# Fitting a nanobody to the loops of a Myb-like domain-containing protein

A site made mostly of loops poses a mixed chemical problem. This one, on a Myb-like domain-containing protein from Gammaproteobacteria, sets tryptophan, leucine, proline and methionine among histidines, acidic side chains and backbone amides. A binder has to cover the greasy parts without stranding polar groups that would otherwise bond to water.

The target sequence: MFSEKARKRKARRHAKQEKGKKLAEKLSDEPFAKKSPAQKQLPENLIEPVAIADRIAEIGKLPKLNQRPSNYDSEMTWCSSIADIEDSWTWGEERRWSDPEWNNEILRELGALRGSTWAEIARLETGEGKRGKKRRKRHHPQEICSVNAEAQTRWKEIGLEQFDTAYRFRLGGTKRVWGVQYRSHFYLVWYERHHLIYPMG

The starting nanobody: QLQLVESGGGLVQAGGSLRLSCTASGSSVGMGWFRQGPGKEREFVAYIKVKDGSTYYADSVKGRFTISRDNAKNTLYLQMNSLKSEDTAVYYCAAMAKENGAYVFVWGKGTRVTVSS

Structure prediction before any mutation:
């Protein structure tokens, strides 16, 4: 009979195995690994700065990805888990949205895309071409190098420098959301009120 | 290097009107007005896109303020009507200009508007 040493050794192996299993479960909960494939319910406005910073750090470790995912025929899902809501832009606009802005603009417009594939979203156009403007894609990718310099710097500061392209959703008027498309999922990063992140008209 | 010179600020009674001007020394893709009240952060007031003349306003000034631009004089205007004490602020002209391959805001020094009740 081997004895208390043999039992301790087995117990240490079991504890090490349980720690390894717990780490694997934690890694599977990374924002990119834990996609919301059945996001039938609309995302909740539950953003807290601490959780967002942790999630931004997790995304910053992923390899650089193309903005043309193999999941183009997949339904778009989205979340606000890595939204950048701290402080204000130097032009005075707060990065954090209000509850009315969430409900009446962000959730309304992104919620209306519920059940749409990325292919269907990419075909949407602006309906009237406002005041004689030509029709354009309503929602589209945008290179980070084309946004204003402060936004480019902030994108790097929040750990997104590995993504050279953002995806932009039009909410109406001058209002947009910006974020990262990864596979079939959109990670909301910024809410924009006044068309000042991307200055082209 | 783009430079912006504001004028037209002053003291005005509530309900009155005032017109701000801003002359730019060079080109930009858009120009606007921002303001900073006592003890407050800077806030958006209005802007105009140079290419197509599209205009946008903060909700607090819609219907009272009008932004416009004279392309020939490279001058931006803000017509402020029905002024309220809440409109008291330093008003800044701003332009989105291209510097070193990137778009940046260029700011004027500001012009003070005081609305007395």
């Amino acid at each position: 009979m081997f004895s208390e040493k043999a039992r301790k050794r087995k117990a240490r192996r079991h504890a090490k195995q349980e720690k390894g299993k717990k780490l694997a479960e934690k890694l599977s909960d990374e924002p990119f690994a834990k996609k919301s494939p059945a996001q039938k319910q609309l995302p909740e406005n539950l953003i807290e700065p601490v959780a967002i910073a942790d999630r931004i750090a997790e995304i910053g470790k992923l390899p650089k990805l193309n903005q043309r995912p193999s999941n183009y025929d997949s339904e778009m899902t989205w979340c606000s888990s890595i939204a950048d809501i701290e402080d204000s832009w130097t032009w005075g606009e707060e990065r954090r949205w209000s509850d009315p802005e969430w409900n009446n603009e962000i959730l309304r417009e992104l919620g209306a895309l519920r059940g749409s594939t990325w292919a269907e979203i990419a075909r949407l156009e602006t309906g009237e071409g406002k005041r004689g403007k030509k029709r354009r894609k309503r929602h589209h990718p945008q290179e980070i190098c084309s946004v204003n310099a402060e936004a480019q710097t902030r994108w790097k500061e929040i750990g997104l420098e590995q993504f050279d392209t953002a995806y932009r959703f039009r909410l109406g008027g001058t209002k947009r959301v910006w974020g990262v498309q990864y596979r079939s999922h959109f990670y909301l990063v910024w809410y924009e009120r006044h068309h000042l992140i991307y200055p082209m008209g | 290097q783009l430079q912006l010179v504001e004028s037209g600020g002053g003291l005005v009674q509530a309900g009155g009107s005032l017109r701000l001007s801003c002359t730019a020394s060079g080109s930009s893709v858009g120009m606007g007005w921002f303001r900073q009240g006592p003890g407050k952060e800077r806030e958006f007031v209005a802007y105009i896109k140079v290419k197509d003349g599209s205009t946008y306003y903060a909700d607090s000034v819609k219907g009272r303020f009008t932004i416009s631009r004279d392309n020939a004089k490279n001058t931006l205007y803000l017509q402020m009507n029905s002024l309220k004490s809440e409109d008291t602020a330093v008003y800044y002209c701003a332009a989105m200009a291209k510097e070193n391959g990137a778009y940046v805001f260029v700011w004027g020094k500001g012009t003070r508007v005081t609305v007395s009740s």

All structures here are computed rather than measured, so every effect on binding is a prediction. Residues are numbered sequentially along each chain, not by an antibody scheme, and all mutations are in the binder.

At the start, binder Phe34, Tyr47, Phe105 and Trp107 together cover target Trp91 and Leu196. Binder Met96 and Tyr103, in the third binding loop (CDR3), lie against target Asn148.

## The CDR2 region and nearby CDR3

What happens when p.Tyr47Arg/p.Ala102Tyr puts a charge at the base of CDR2 and a ring in CDR3? Predicted affinity falls far below that of the starting design. Tyr47 rests on target Leu196 and Ala102 grazes target Ala149, but the variant cannot be placed reliably. Arginine seems a poor partner for leucine, though either mutation could be responsible.

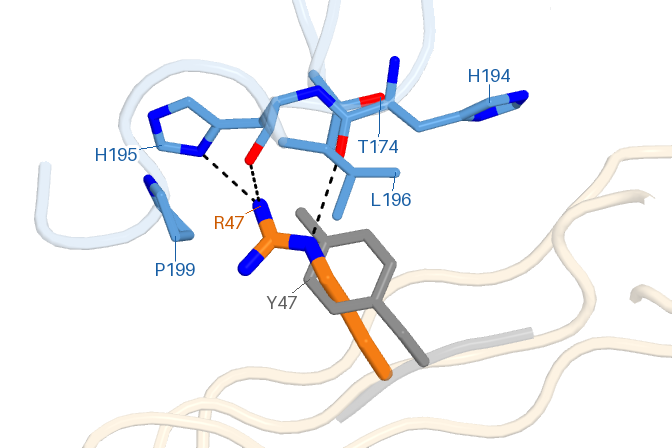
Close-up of p.Tyr47Arg, with the old side chain gray, the new one orange, and target residues including His194 and Leu196 blue. Dashes in these pictures mark polar contacts in a single prediction; some don't hold up in repeat predictions, and the text doesn't count them.

How does p.Lys49Trp/p.Asp52Tyr fare, trading two CDR2 charges for aromatic rings? It scores far below the starting design. Lys49 only brushes target His195, Met200 and Gly201, as Asp52 does target Lys133. The variant docks differently, with Trp49 on target Gln162 and Phe163, and Tyr52 on target Glu161 and Gln162. The rings find new partners at the expense of the original arrangement.

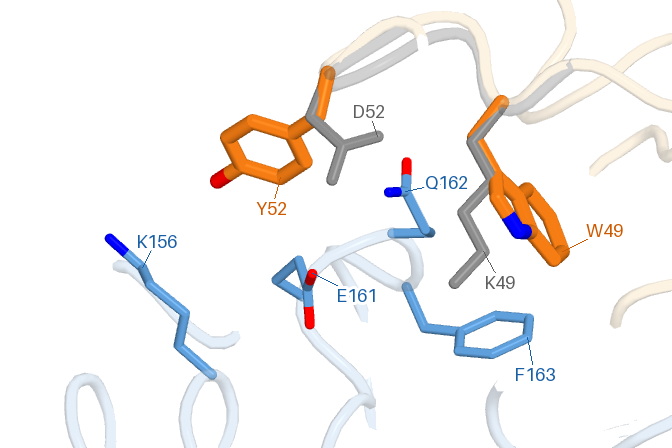
The p.Lys49Trp/p.Asp52Tyr mutations near target Glu161, Gln162 and Phe163, with the old binder laid onto the new pose.

What comes of replacing the two tyrosines that flank CDR2, in p.Tyr47Phe/p.Tyr56Gln? Predicted binding is stronger, and this becomes the best design so far. Phe47 still covers target Leu196 without the hydroxyl. Where Tyr56 simply leans on target Thr174, Gln56 touches and hydrogen-bonds to both Thr174 and His194, including the His194 backbone. Binder Lys49 also gains a bond to the backbone of target Pro199. An amide, able to donate and accept hydrogen bonds, plausibly suits this polar patch, although the two mutations are not separated here.

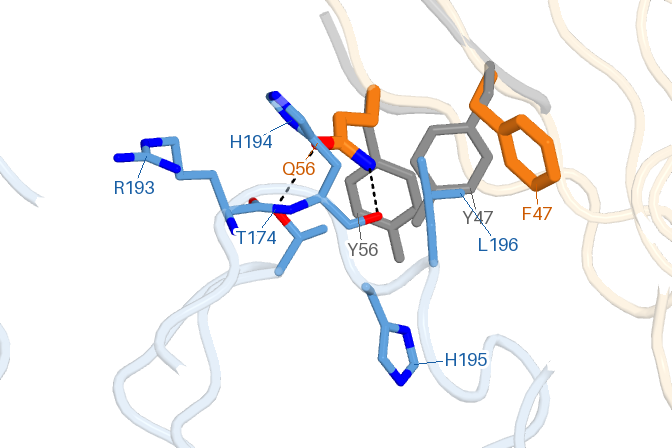
The p.Tyr47Phe/p.Tyr56Gln mutations beside target Thr174, His194 and Leu196.

Does p.Asp52Arg/p.Met96Val, a charge reversal in CDR2 with a shorter side chain in CDR3, help or hurt? Predicted affinity is lower than for the best design so far. Asp52 has no lasting partner, whereas Arg52 brings its positive charge near target Arg136. Val96 keeps methionine's contact with target Pro199 but loses Asn148, which binder Phe105 now touches. Binder Lys49 also loses its backbone bond. Repulsion and shorter reach may both contribute.

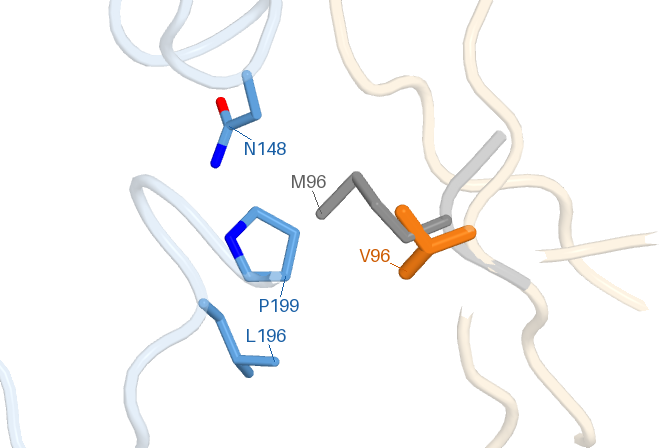
The p.Met96Val mutation with target Asn148, Leu196 and Pro199.

What if two neighbouring side chains shrink, as in p.Phe47Ser/p.Lys49Val? Predicted binding is much weaker, and no dependable complex emerges. Serine lacks the ring that covers target Leu196, and valine cannot supply lysine's hydrogen bonds to target His195 and the Pro199 backbone. Either loss could matter.

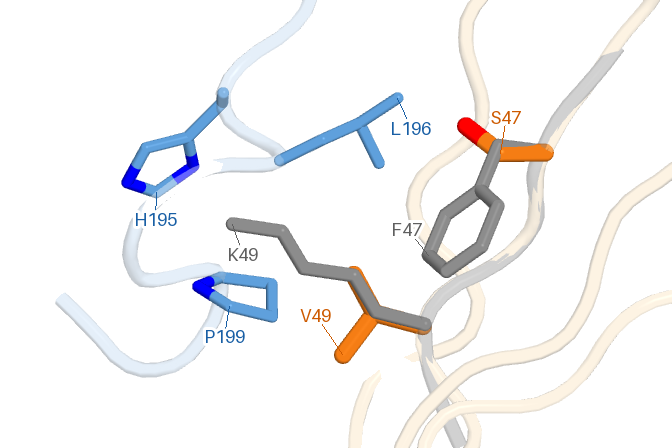
The p.Phe47Ser/p.Lys49Val variant laid onto the earlier pose, near target His195, Leu196 and Pro199.

How does p.Val29Trp/p.Lys49Ser do, enlarging a CDR1 residue while trimming one in CDR2? Predicted affinity falls steeply. In the best design so far, Val29 sits against target Met200 and Lys49 bonds to target His195 and Pro199. Tryptophan may be too bulky or serine too short, but the variant's placement is too uncertain to tell.

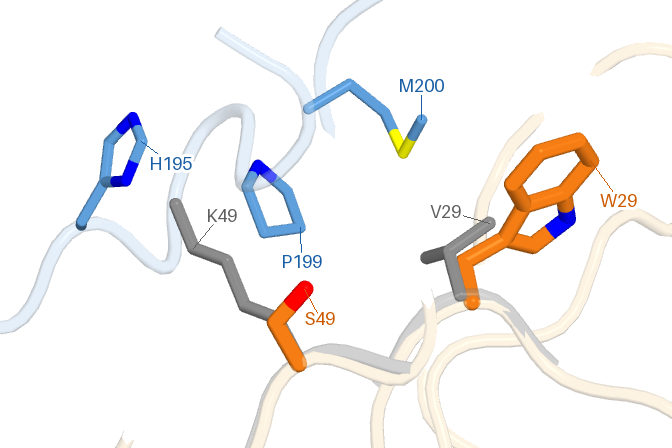
The p.Val29Trp/p.Lys49Ser variant superimposed on the earlier pose, with target His195, Pro199 and Met200.

## The CDR3 aromatics and the periphery

What follows when p.Tyr103Leu/p.Phe105Gly takes two rings out of CDR3? The variant scores far below the best design so far and has no trustworthy docking. Tyr103 lies across target Asn148, Tyr198 and Met200, while Phe105 covers target Trp91 and Leu196. Leucine keeps some hydrophobic bulk but glycine keeps none, so a gap at position 105 is a reasonable, unproven suspect.

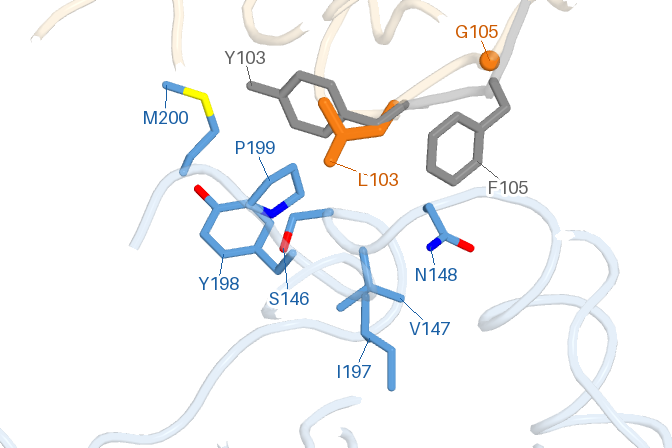
The p.Tyr103Leu/p.Phe105Gly variant laid onto the earlier pose, near target Asn148, Tyr198 and Met200.

And p.Ser54Ala/p.Phe105Glu, which removes a hydroxyl and swaps a ring for an acid? Predicted affinity is far lower. Position 54 makes no lasting contact either way. The binder adopts another pose, in which Glu105 touches target Ile59, hydrogen-bonds to Tyr182 and forms a salt bridge with Arg183. A carboxylate is probably costly to bury against target Trp91 and Leu196, and a salt bridge elsewhere need not mean progress.

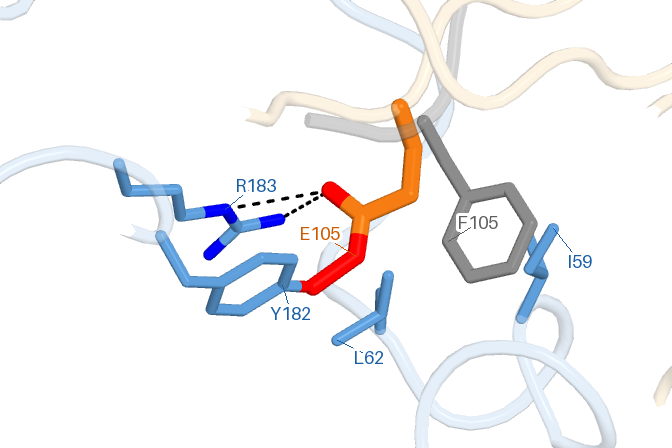
The p.Phe105Glu mutation near target Ile59, Tyr182 and Arg183, with the old binder laid onto the new pose.

What do the conservative swaps of p.Met31Leu/p.Ser54Thr achieve? Predicted affinity is about the same, and neither is kept. Neither position holds a contact with the target before or after, which fits the lack of effect.

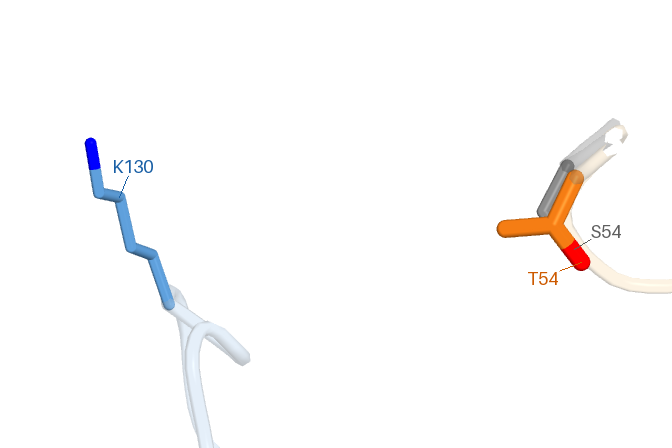
The p.Ser54Thr mutation with target Lys130.

## Where CDR2 and CDR3 meet the target's tail

How does p.Lys49Trp/p.Tyr103Met fare, adding a ring to one loop and taking one from the other? Predicted binding is far weaker. Trp49 presses against target His195 and Pro199 but makes neither of lysine's hydrogen bonds. Met103 keeps the backbone-to-backbone bond with target Ala149 and the contact with Asn148, while losing Tyr198 and Met200. Both positions give something up, so this trial alone cannot divide the blame.

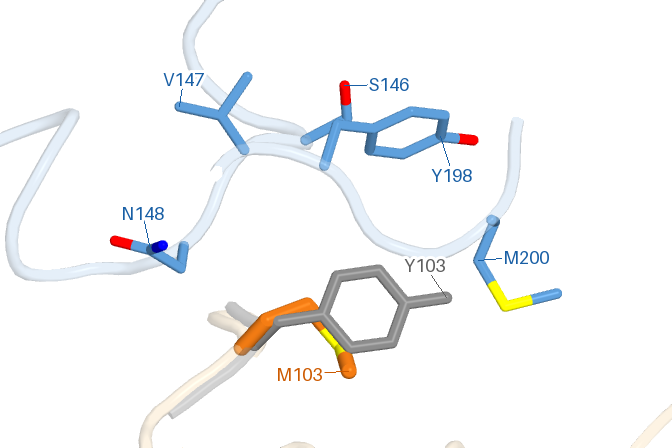
The p.Tyr103Met mutation beside target Asn148, Tyr198 and Met200.

What happens when the shorter residue at 96 accompanies a different charge reversal, in p.Lys51Asp/p.Met96Val? Predicted affinity falls sharply. Val96 again holds target Pro199 and lets go of Asn148, which binder Phe105 picks up. Position 51 has no regular partner as either lysine or aspartate. The repeat casts suspicion on valine, but the contacts do not explain why this drop is larger.

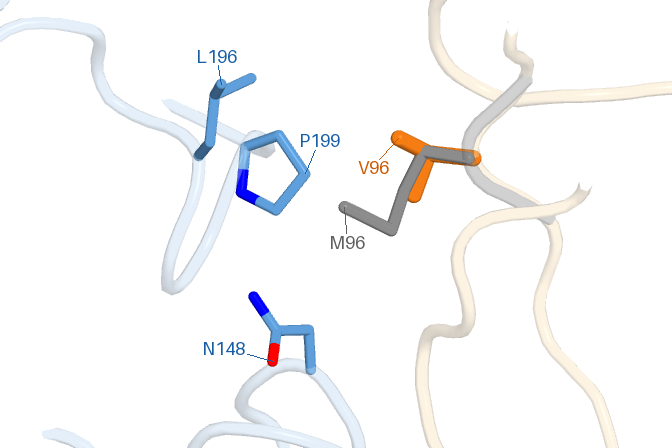
The p.Met96Val mutation near target Asn148, Leu196 and Pro199.

Where does p.Lys49Asn/p.Tyr103Met land, with a small amide accompanying the methionine? It scores about level with the best design so far and is not adopted. Asn49 only skims target Pro199 and Met200. Met103 lies against target Val147, Asn148 and Tyr198 and retains the backbone bond to Ala149. This variant differs from p.Lys49Trp/p.Tyr103Met only at position 49, so in this background asparagine is much preferred to tryptophan, and lysine's hydrogen bonds are not indispensable.

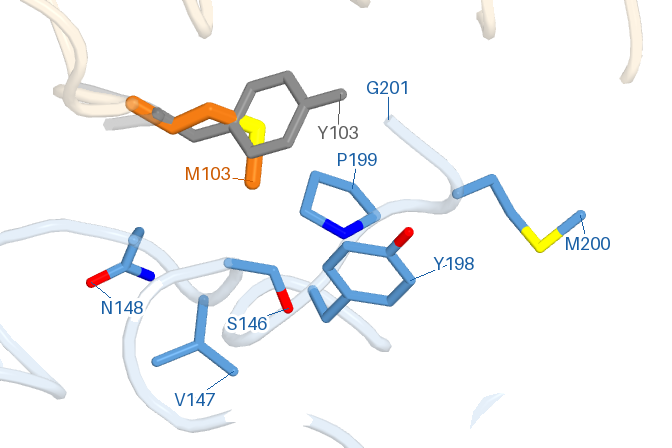
The p.Tyr103Met mutation among target Val147, Asn148 and Tyr198.

What does p.Lys49Val/p.Gly101Gln do, putting a branched residue in CDR2 and a side chain on a CDR3 glycine? Predicted affinity is much lower, and the binder's position becomes uncertain. Valine cannot reproduce lysine's polar contacts with target His195 and Pro199. Gly101 hardly reaches target Cys145, so any cost there may lie in loop shape.

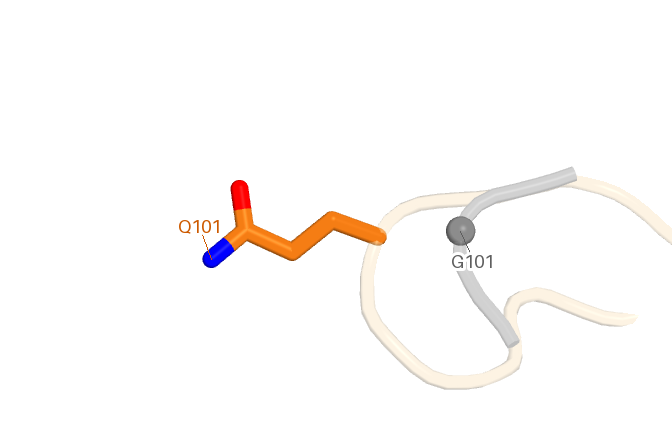
The p.Gly101Gln mutation, with the variant laid onto the earlier pose and no target residue close enough to draw.

What if asparagine at 49 is paired with the original residue at 56, in p.Lys49Asn/p.Gln56Tyr? Predicted binding is much weaker. Asn49 bonds to the backbone of target Pro199 but not to His195. Tyr56 merely rests on target Thr174, without glutamine's bonds to Thr174 and His194. Since Asn49 is tolerated alongside Met103, losing Gln56 is the likelier cause, though the backgrounds differ.

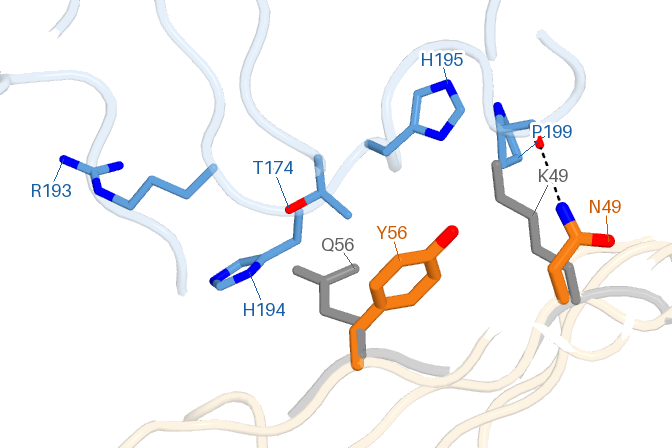
The p.Lys49Asn/p.Gln56Tyr mutations with target Thr174, His194, His195 and Pro199.

How do two leucines perform, in p.Phe47Leu/p.Lys49Leu? The variant scores far below the best design so far, with no convincing binding mode. It gives up the flat ring on target Leu196 and the amine that bonds to target His195 and Pro199. Hydrophobic character alone appears insufficient for this pair of positions.

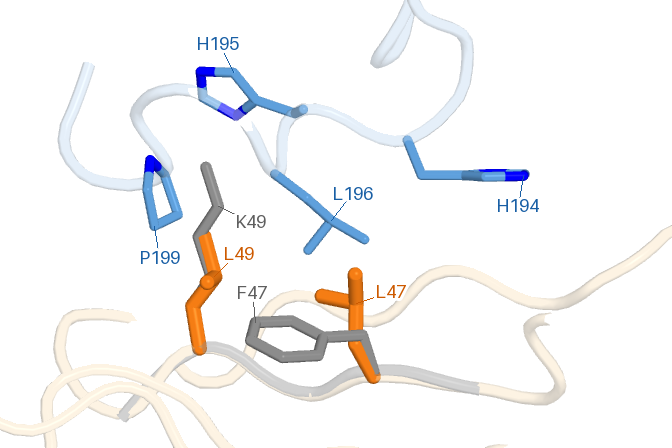
The p.Phe47Leu/p.Lys49Leu variant superimposed on the earlier pose, near target His195, Leu196 and Pro199.

## CDR3 around target Asn148 and the adjoining helix

What results from p.Met96Tyr/p.Gly101Pro, which adds an aromatic ring to CDR3 and restricts its backbone? Predicted affinity rises, and both mutations are carried forward. Tyr96 keeps methionine's contacts with target Asn148 and Pro199 and adds a hydrogen bond to the Asn148 backbone, while Pro101 makes no lasting contact. Binder Phe47 gains target Pro199 and binder Ala102 settles on target Ala149, although the bonds from binder Lys49 to Pro199 and binder Gln56 to Thr174 disappear. Tyrosine's mix of packing and hydrogen bonding is an appealing explanation, but proline may also reshape the loop.

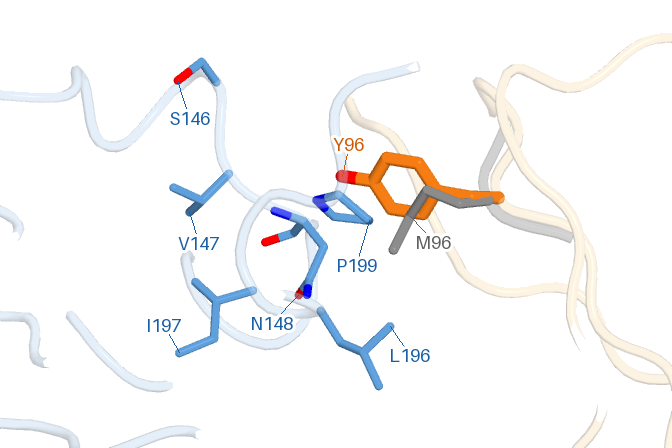
The p.Met96Tyr mutation beside target Val147, Asn148 and Pro199.

What is the effect of p.Tyr96Leu/p.Phe105Val, which turns two CDR3 rings into smaller aliphatic groups? Predicted affinity falls far below that of the best design so far, and the complex cannot be modelled with confidence. Leucine has no hydroxyl to offer the backbone of target Asn148, and valine is probably too short to span target Trp91 and Leu196.

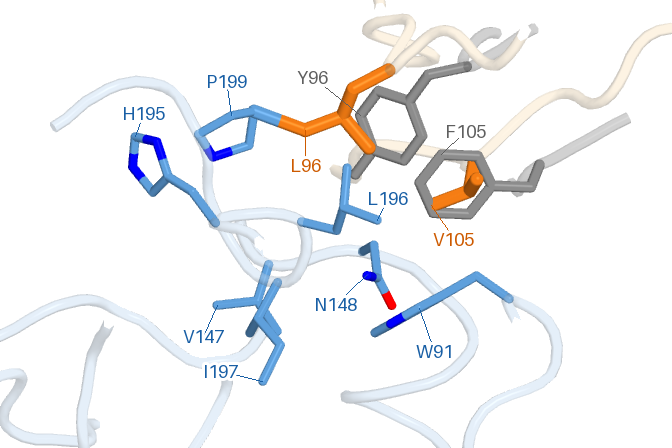
The p.Tyr96Leu/p.Phe105Val mutations with target Trp91, Asn148, Leu196 and Pro199.

What happens if the proline moves one place along, through p.Pro101Gly/p.Ala102Pro? Predicted affinity is higher, and this becomes the best design so far. Position 101 has no steady partner in either form. Pro102 keeps alanine's contact with target Ala149 and also reaches Gln152, about a turn along the helix. Its ring plausibly offers the helix more surface, while the restored glycine may let the loop bend to fit.

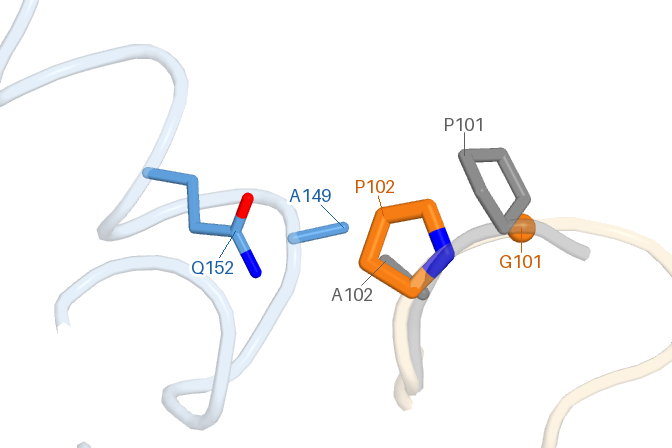
The p.Pro101Gly/p.Ala102Pro mutations next to target Ala149 and Gln152.

## The interface as a whole

The best design overall carries p.Tyr47Phe/p.Tyr56Gln/p.Met96Tyr/p.Ala102Pro. Its predicted binding is far stronger than that of the starting nanobody, and its interface is modelled with confidence.

Its sequence: QLQLVESGGGLVQAGGSLRLSCTASGSSVGMGWFRQGPGKEREFVAFIKVKDGSTQYADSVKGRFTISRDNAKNTLYLQMNSLKSEDTAVYYCAAYAKENGPYVFVWGKGTRVTVSS

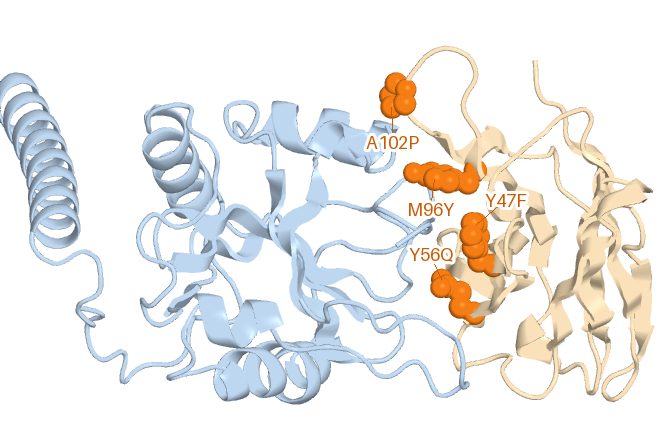
The final complex, with the target pale blue, the binder pale orange and the side chains that differ from the start as orange spheres.

The predictions favor an aromatic core. Binder Phe34 and Phe105 cover target Trp91 and Leu196, binder Trp107 adds to the cover on Trp91, and binder Phe44 and Phe47 meet target His194 and Pro199 respectively. Around that core they favor side chains that pack and also bond to the target's backbone: glutamine at 56 for His194, and tyrosine at 96 for Asn148. Proline at 102, following glycine, suits the target helix. Binder position 103 keeps its backbone bond to target Ala149 as either tyrosine or methionine.

The predictions disfavor variants that remove the ring at binder position 47 or 105, put valine or leucine at 96, or place a hydrophobic residue at 49, where lysine remains the safest choice. Because every trial changes two residues, these warnings are recurring patterns more than verdicts on single mutations.